# Tuning a minibinder against a Gemella DUF1934 protein

The target is a DUF1934 domain-containing protein from Gemella.

Target sequence: MDSKIKITTYVDSEKIHEESYLGSFLEQTSSEKISYSDKNNKKIKIFIDKIKESVSIEKDDSKMYLAYTKTSNDYSTQYGQMKLETQLVNISKKTKNNLTLYEIVYNIHFGSNDKQKNKLKILVKNI

Starting binder: MTEREEFEASYQFIKQAAKDNGLKVSDKDTRDMANIVVALDFSGGAYKTLRRLARELIIVAKNN

The predicted pose of the binder on its target:
Amino acid sequence: MDSKIKITTYVDSEKIHEESYLGSFLEQTSSEKISYSDKNNKKIKIFIDKIKESVSIEKDDSKMYLAYTKTSNDYSTQYGQMKLETQLVNISKKTKNNLTLYEIVYNIHFGSNDKQKNKLKILVKNI
Amino acid sequence: MTEREEFEASYQFIKQAAKDNGLKVSDKDTRDMANIVVALDFSGGAYKTLRRLARELIIVAKNN
């Protein structure tokens, strides 16, 4: 259950951040869960649904949902609604020995037709 | 310096970007937008996400 979890993030094909955490990895028949606390003590939970082919990421009380169908995440401001949409592009999983590697590619669409291309790599080493 | 540094930097950036464009942004909206950056920055690009989010706020404000 205890795992070393390395998170590597890319934005517009550029590696932005890479850090390792101590956390947990739970494999179930239809889903997988990765949990850790970041260096700011925010609890991170990543749920991968193998049937729906979707990813849910929780940071304390915030949630981001990634599915191949665009998911809207509207935010109300004093000036009106900001429209933010997420869309999953690809999930891959590779397992070798005690290592599991996820690569999750997704886009964030801003209402102004601006698009951010993101990749999240998650390397899990069972302890 | 390490505890909320990223959140505080995001907060100050949003506040300054709004000010540079003649917008008034409440403390609540600024905090909420900084939290959106944290949620979206899980992908690792806080400053790129932050600039895009601030630009979107400005566009929404202009179209209001």

All structures and binding effects here are computed predictions, and none has been measured.

## 1. D32M and L57S

In the binder's second helix, D32 lies against target Y75 and hydrogen-bonds to it, while L57 in the third helix rests on target T77 and M82. What happens when they become methionine and serine?

Result: Predicted affinity falls, and the starting design remains the running best. The model cannot place this variant with confidence. Losing a hydrogen bond and a hydrophobic contact may be responsible, but the two mutations cannot be separated.

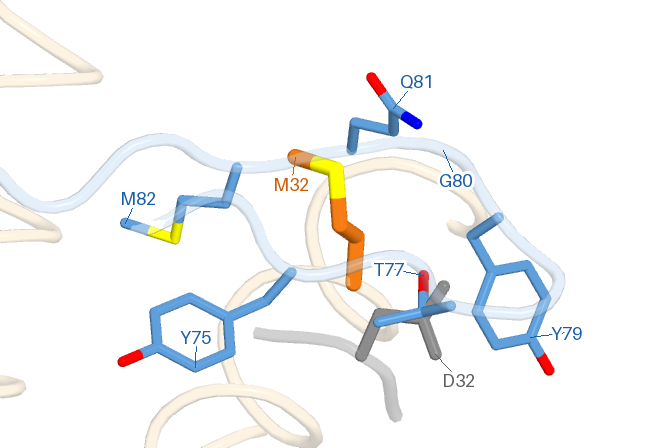
D32M near target Y75, T77 and Y79, with the old side chain gray, the new one orange and target residues blue. Dashes in these pictures mark polar contacts in a single prediction; a bond that most other predictions lack is treated as absent in the text.

## 2. E3R

Binder E3, in the first helix, has no lasting contact with the target. Does reversing its charge matter?

Result: Predicted binding is about the same, and E3 stays. The arginine only grazes target K42 and K59, neither a natural partner for a positive charge. Binder S43 also loses its backbone hydrogen bond to target T9.

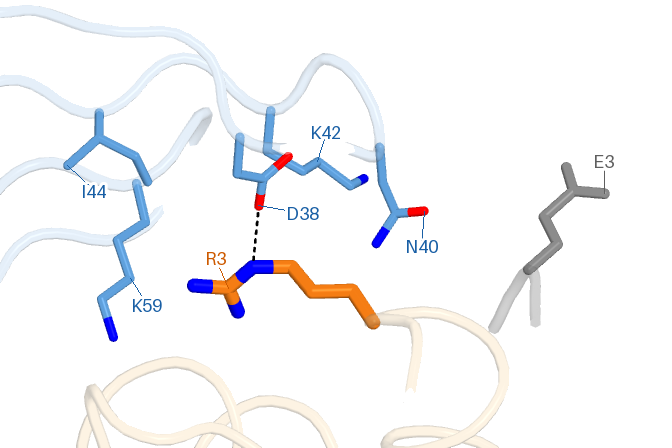
E3R near target N40, K42 and K59, with the old binder laid onto the new pose.

## 3. N35D

Binder N35 sits in the second helix without a steady partner on the target. What does a negative charge of similar size do here?

Result: Predicted affinity hardly moves, so the mutation is left behind. Aspartate finds no partner either, which probably explains the indifference.

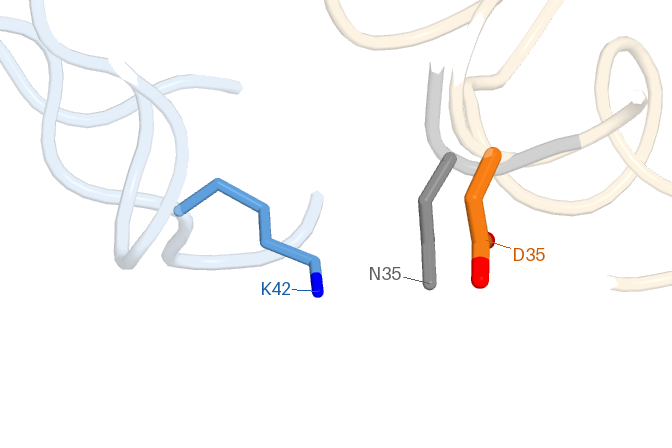
N35D shown with target K42.

## 4. D32F and L57M

Binder D32 hydrogen-bonds to target Y75, and binder L57 touches target T77 and M82. How do phenylalanine and methionine fare in their places?

Result: This variant is less likely to bind, by the model, and is dropped. No reliable pose emerges. Both variants that replace D32 lose ground, hinting that its hydrogen bond matters in the starting pose, but both also change binder L57.

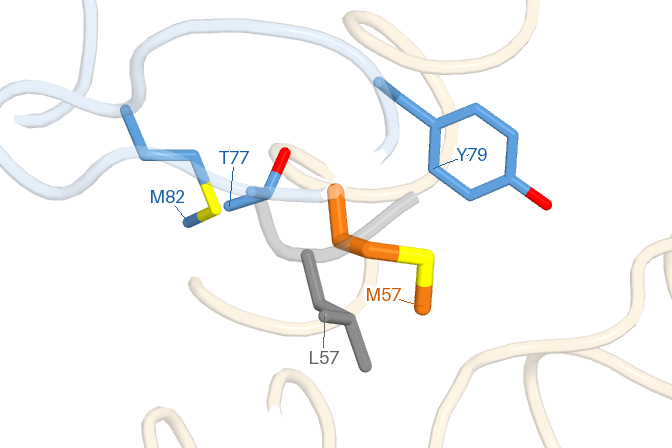
L57M beside target T77, Y79 and M82.

## 5. L53D and E56Y

In the binder's third helix, L53 brushes target M82 and F110, while E56 contacts target M82 and G111 and hydrogen-bonds to target S112. What follows from aspartate at 53 and tyrosine at 56?

Result: Predicted binding is weaker, and the starting design stands. The pose is too uncertain to give contacts. A charge beside hydrophobic target residues could be costly, as could losing the glutamate's hydrogen bonds.

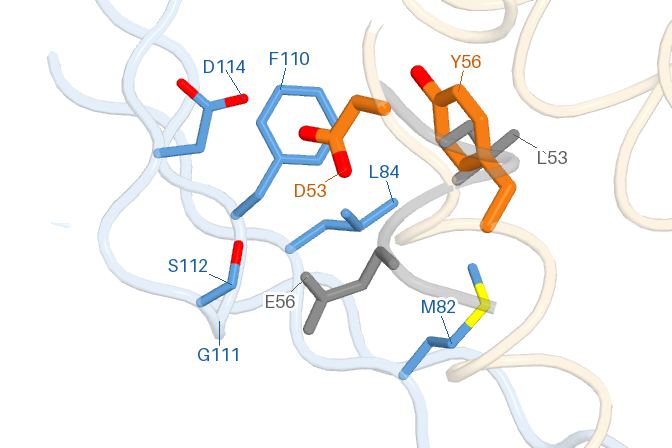
E56Y and L53D near target M82, F110 and S112, with the variant laid onto the earlier design's pose.

## 6. V25Y

V25, in the loop before the binder's second helix, just reaches target Q78. What is the effect of a tyrosine?

Result: Predicted affinity rises, and V25Y enters the running best. The tyrosine lies against target T77, Q78 and Y79, and covering more surface plausibly explains the gain. Meanwhile binder F42 trades target I44 and I46 for T9, and binder S43 loses its backbone hydrogen bond to that threonine.

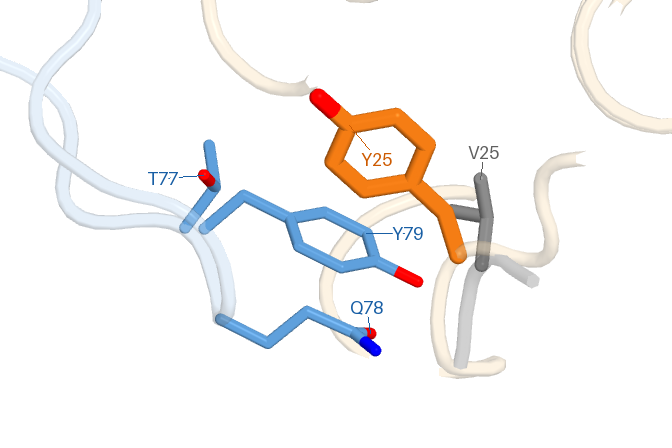
V25Y beside target T77, Q78 and Y79, with the old binder laid onto the new pose.

## 7. Y25L

Binder Y25 now spans target T77, Q78 and Y79. What if leucine takes its place?

Result: There is little change in predicted affinity, and Y25 is retained. Leucine keeps only target Y79, while binder F42 regains target I44 and binder L53 meets target L84. These gains may compensate, and an aromatic ring seems unnecessary at position 25.

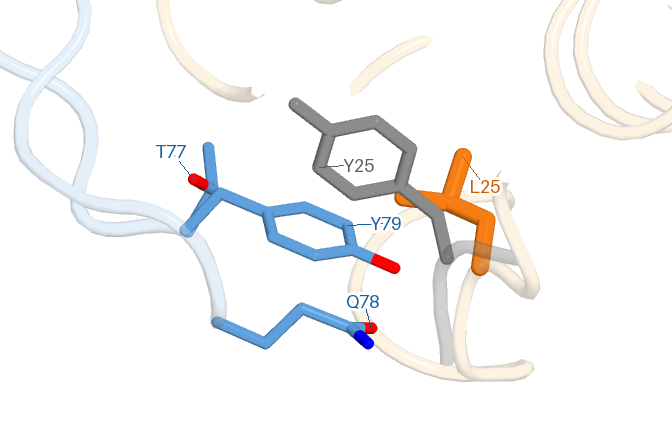
Y25L beside target T77, Q78 and Y79.

## 8. R52Y and I59A

In the third helix, binder R52 forms salt bridges with target D12 and D114, leans on target F110 and hydrogen-bonds to target Q116. Binder I59 has no persistent target contact. How does the design respond to tyrosine at 52 and alanine at 59?

Result: Predicted binding is far stronger, and both mutations join the running best. Binder Y52 rests on target F110, A59 stays clear of the target, and the pose shifts. Binder E3 now touches target N40 and forms a salt bridge with target K42, and binder D29 hydrogen-bonds to target Y79. Binder K24 loses its backbone hydrogen bonds to target Q78 and Y79, and binder Y25 leaves target T77. The gain may come from this repositioning, and neither mutation can be credited alone.

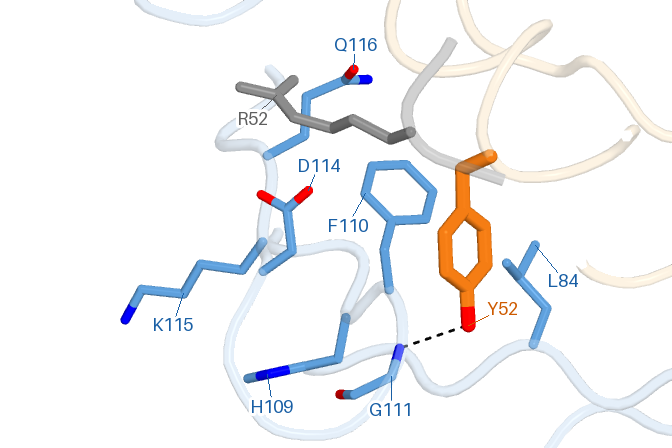
R52Y near target F110, D114 and Q116.

## 9. L50Y

Binder L50 lies in the third helix and makes no regular contact with the target. Does tyrosine change anything?

Result: Predicted affinity is higher, making this the running best. The tyrosine also stays off the target. Elsewhere, binder S43 gains hydrogen bonds to target Q116 and N118, and binder K48 meets target V11. Binder A39 loses a backbone hydrogen bond to target S62, and binder A61 eases off target Y79. The benefit appears indirect, perhaps through a change in how the binder's helices sit.

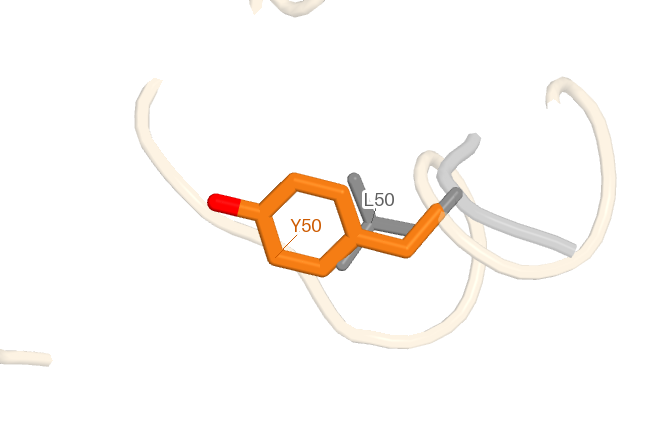
L50Y, with no target residue close enough to be drawn.

## 10. G45N

G45, in the loop before the binder's third helix, lightly touches target I16. What does adding an asparagine side chain do?

Result: By the model, the variant is about as likely to bind, and glycine stays. Asparagine likewise only skims target I16, whose hydrocarbon side chain presumably offers an amide little.

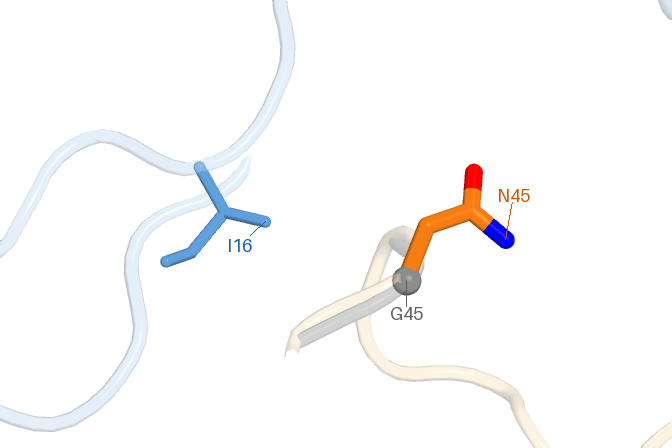
G45N beside target I16.

## 11. A39S and A61L

Binder A39, in the second helix, grazes target K59 and S62, and binder A61, in the third, grazes target Y79. What happens when they grow into serine and leucine?

Result: Predicted affinity falls sharply, and neither mutation is kept. The serine's contacts remain faint, while leucine presses against target Y79. Binder K48 moves from target V11 to F110 and D114, and binder L53 gains target M82. Binder A46 loses target I16, and binder Y52 loses target D114. The rearrangement may cost more than the new contacts repay.

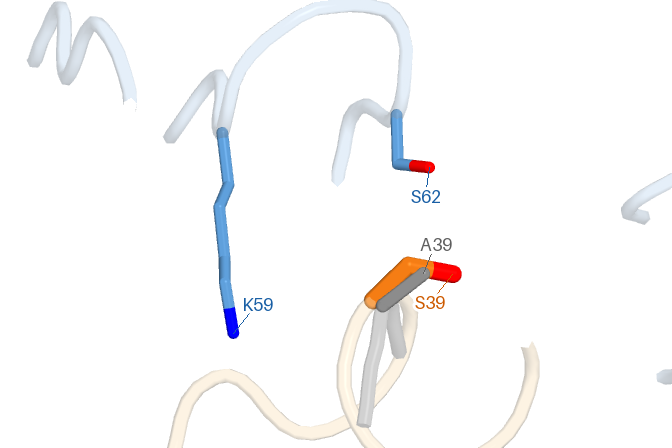
A39S near target K59 and S62.

## 12. A61L

Binder A61 makes only glancing contact with target Y79. What does leucine do by itself?

Result: Predicted binding is again much weaker, so A61L suffices for a large loss and is discarded. Leucine sits against target Y79, and binder A46, K48 and Y52 lose the same contacts as before. Extra bulk near the helix end probably nudges distant parts of the interface out of position.

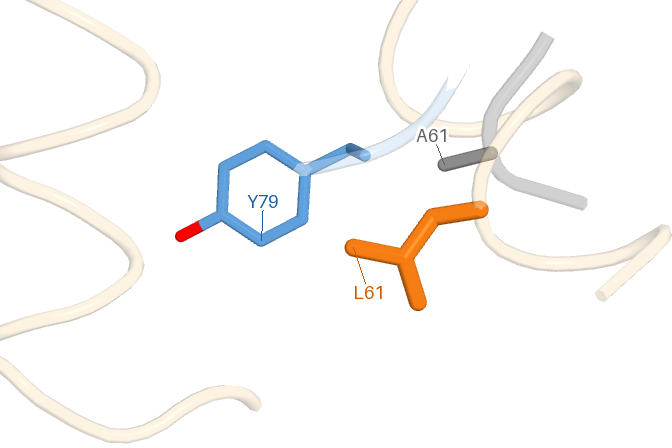
A61L beside target Y79.

## 13. D29A and L53Y

Binder D29, in the second helix, touches and hydrogen-bonds to target Y79, while binder L53 now nestles against target L84 and F110. How do alanine at 29 and tyrosine at 53 compare?

Result: Predicted affinity is lower, leaving the running best unchanged. Alanine scarcely reaches target Y79, while tyrosine keeps both of leucine's partners and adds target M82. Binder S43 loses its hydrogen bonds to target Q116 and N118 but gains a backbone one to target T9, and binder K48 leaves target V11. The missing aspartate, crowding at 53, or both could be responsible.

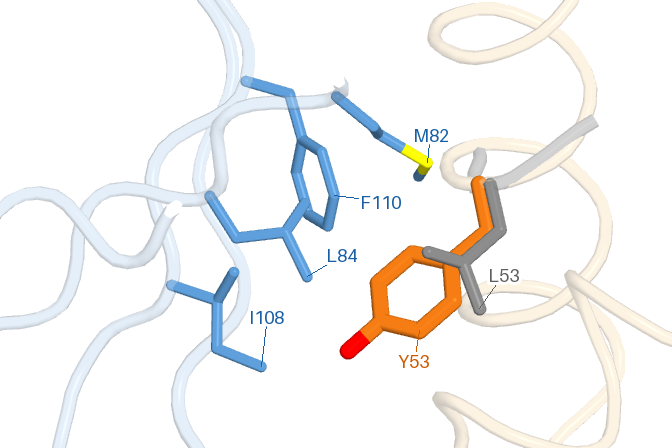
L53Y among target M82, L84, I108 and F110.

## 14. I36S and L53V

Binder I36, in the second helix, lies against target T77 and Y79, and binder L53 against target L84 and F110. What comes of shrinking them to serine and valine?

Result: The model finds this variant far less likely to bind, and it is set aside. Serine loses steady contact, and valine touches target M82 and F110 but misses L84. Binder S43 and K48 change as in the previous variant, while binder L57 and A61 gain target T77 and Y79, respectively. Reduced hydrophobic packing is a likely cause, though each mutation's share is unknown.

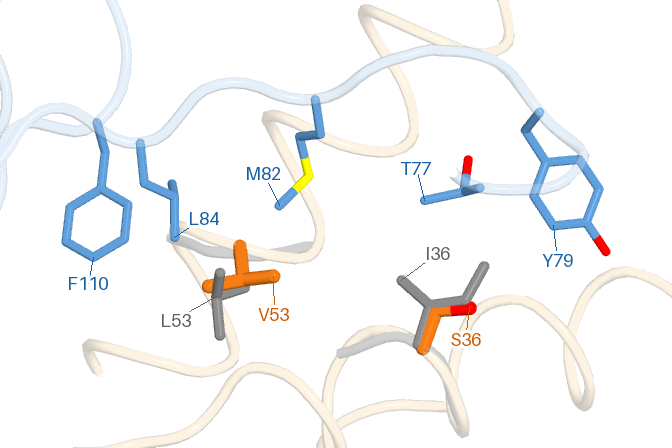
L53V and I36S near target T77, Y79, M82, L84 and F110.

## 15. R55K

Binder R55, in the third helix, forms a salt bridge with target D114. How does lysine compare?

Result: Predicted affinity holds roughly level, and R55 stays. Lysine makes the same salt bridge, suggesting that either positive side chain serves.

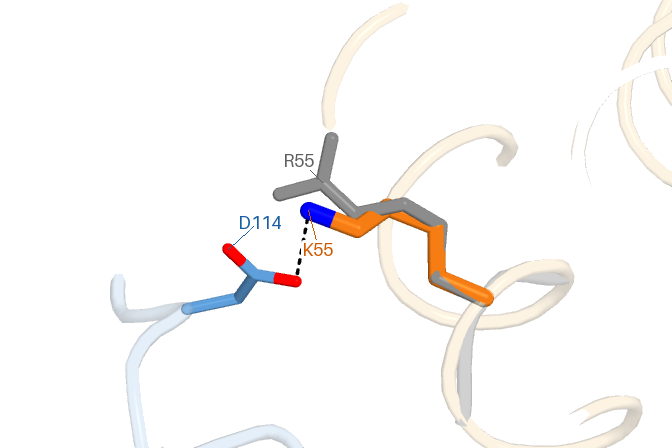
R55K beside target D114.

## 16. Y52R

Binder Y52 rests on target F110 and D114. What happens if the original arginine returns?

Result: Predicted binding is essentially unchanged, and Y52 remains. Arginine keeps both contacts and adds a salt bridge to target D12 and a hydrogen bond to target Q116, while binder K48 pairs with target E14. Tyrosine thus seems dispensable here. I59A may have mattered in variant 8, but it is never tested alone, and L50Y has since been added.

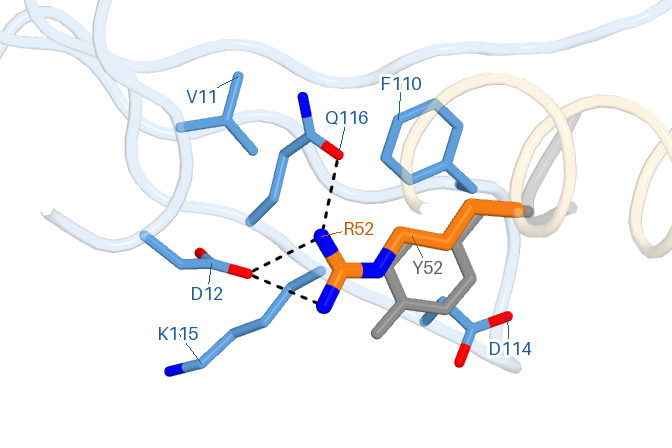
Y52R near target D12, F110, D114 and Q116.

## What the predictions favor

The overall best is variant 9, carrying V25Y, L50Y, R52Y and I59A. Its predicted affinity is far higher than the starting design's, and its interface is modelled with confidence.

Final binder: MTEREEFEASYQFIKQAAKDNGLKYSDKDTRDMANIVVALDFSGGAYKTYRYLARELIAVAKNN

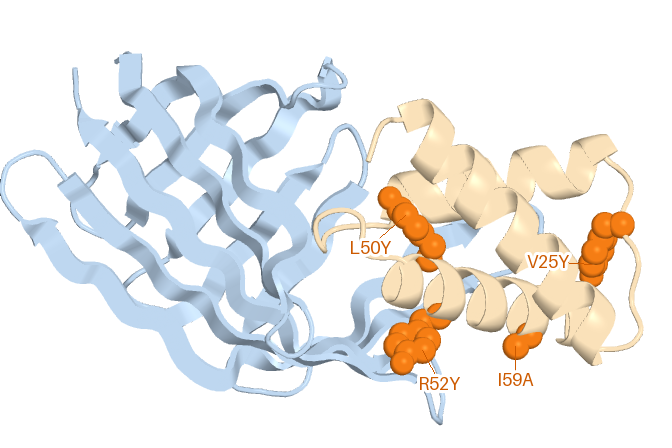
The final complex, with the target pale blue, the binder pale orange and side chains that differ from the start as orange spheres.

The predictions favor hydrophobic cover for the target surface around Y79, M82 and F110. Binder I36 lies on target T77 and Y79, binder L53 on target L84 and F110, and binder L40, L57 and V60 on target M82. Binder F42 sets an aromatic ring against target I57, K59 and M64, although no variant tests it.

Polar partners complete the interface: binder D29 hydrogen-bonds to target Y79, binder S43 to target Q116 and N118, and binder E3 pairs with target K42. On the binder, position 55 takes arginine or lysine opposite target D114, and 52 takes tyrosine or arginine against target F110. Tyrosine at 25 improves on valine in the earlier pose, with leucine about equal, and tyrosine at 50 seems to help indirectly.

The predictions favor keeping binder position 61 small, since leucine there is costly despite its added contact. On the weaker evidence of paired mutations, they also discourage replacing binder D32 and L57 together, or exchanging L53 for a charged, larger or smaller residue while giving up E56, D29 or I36, respectively.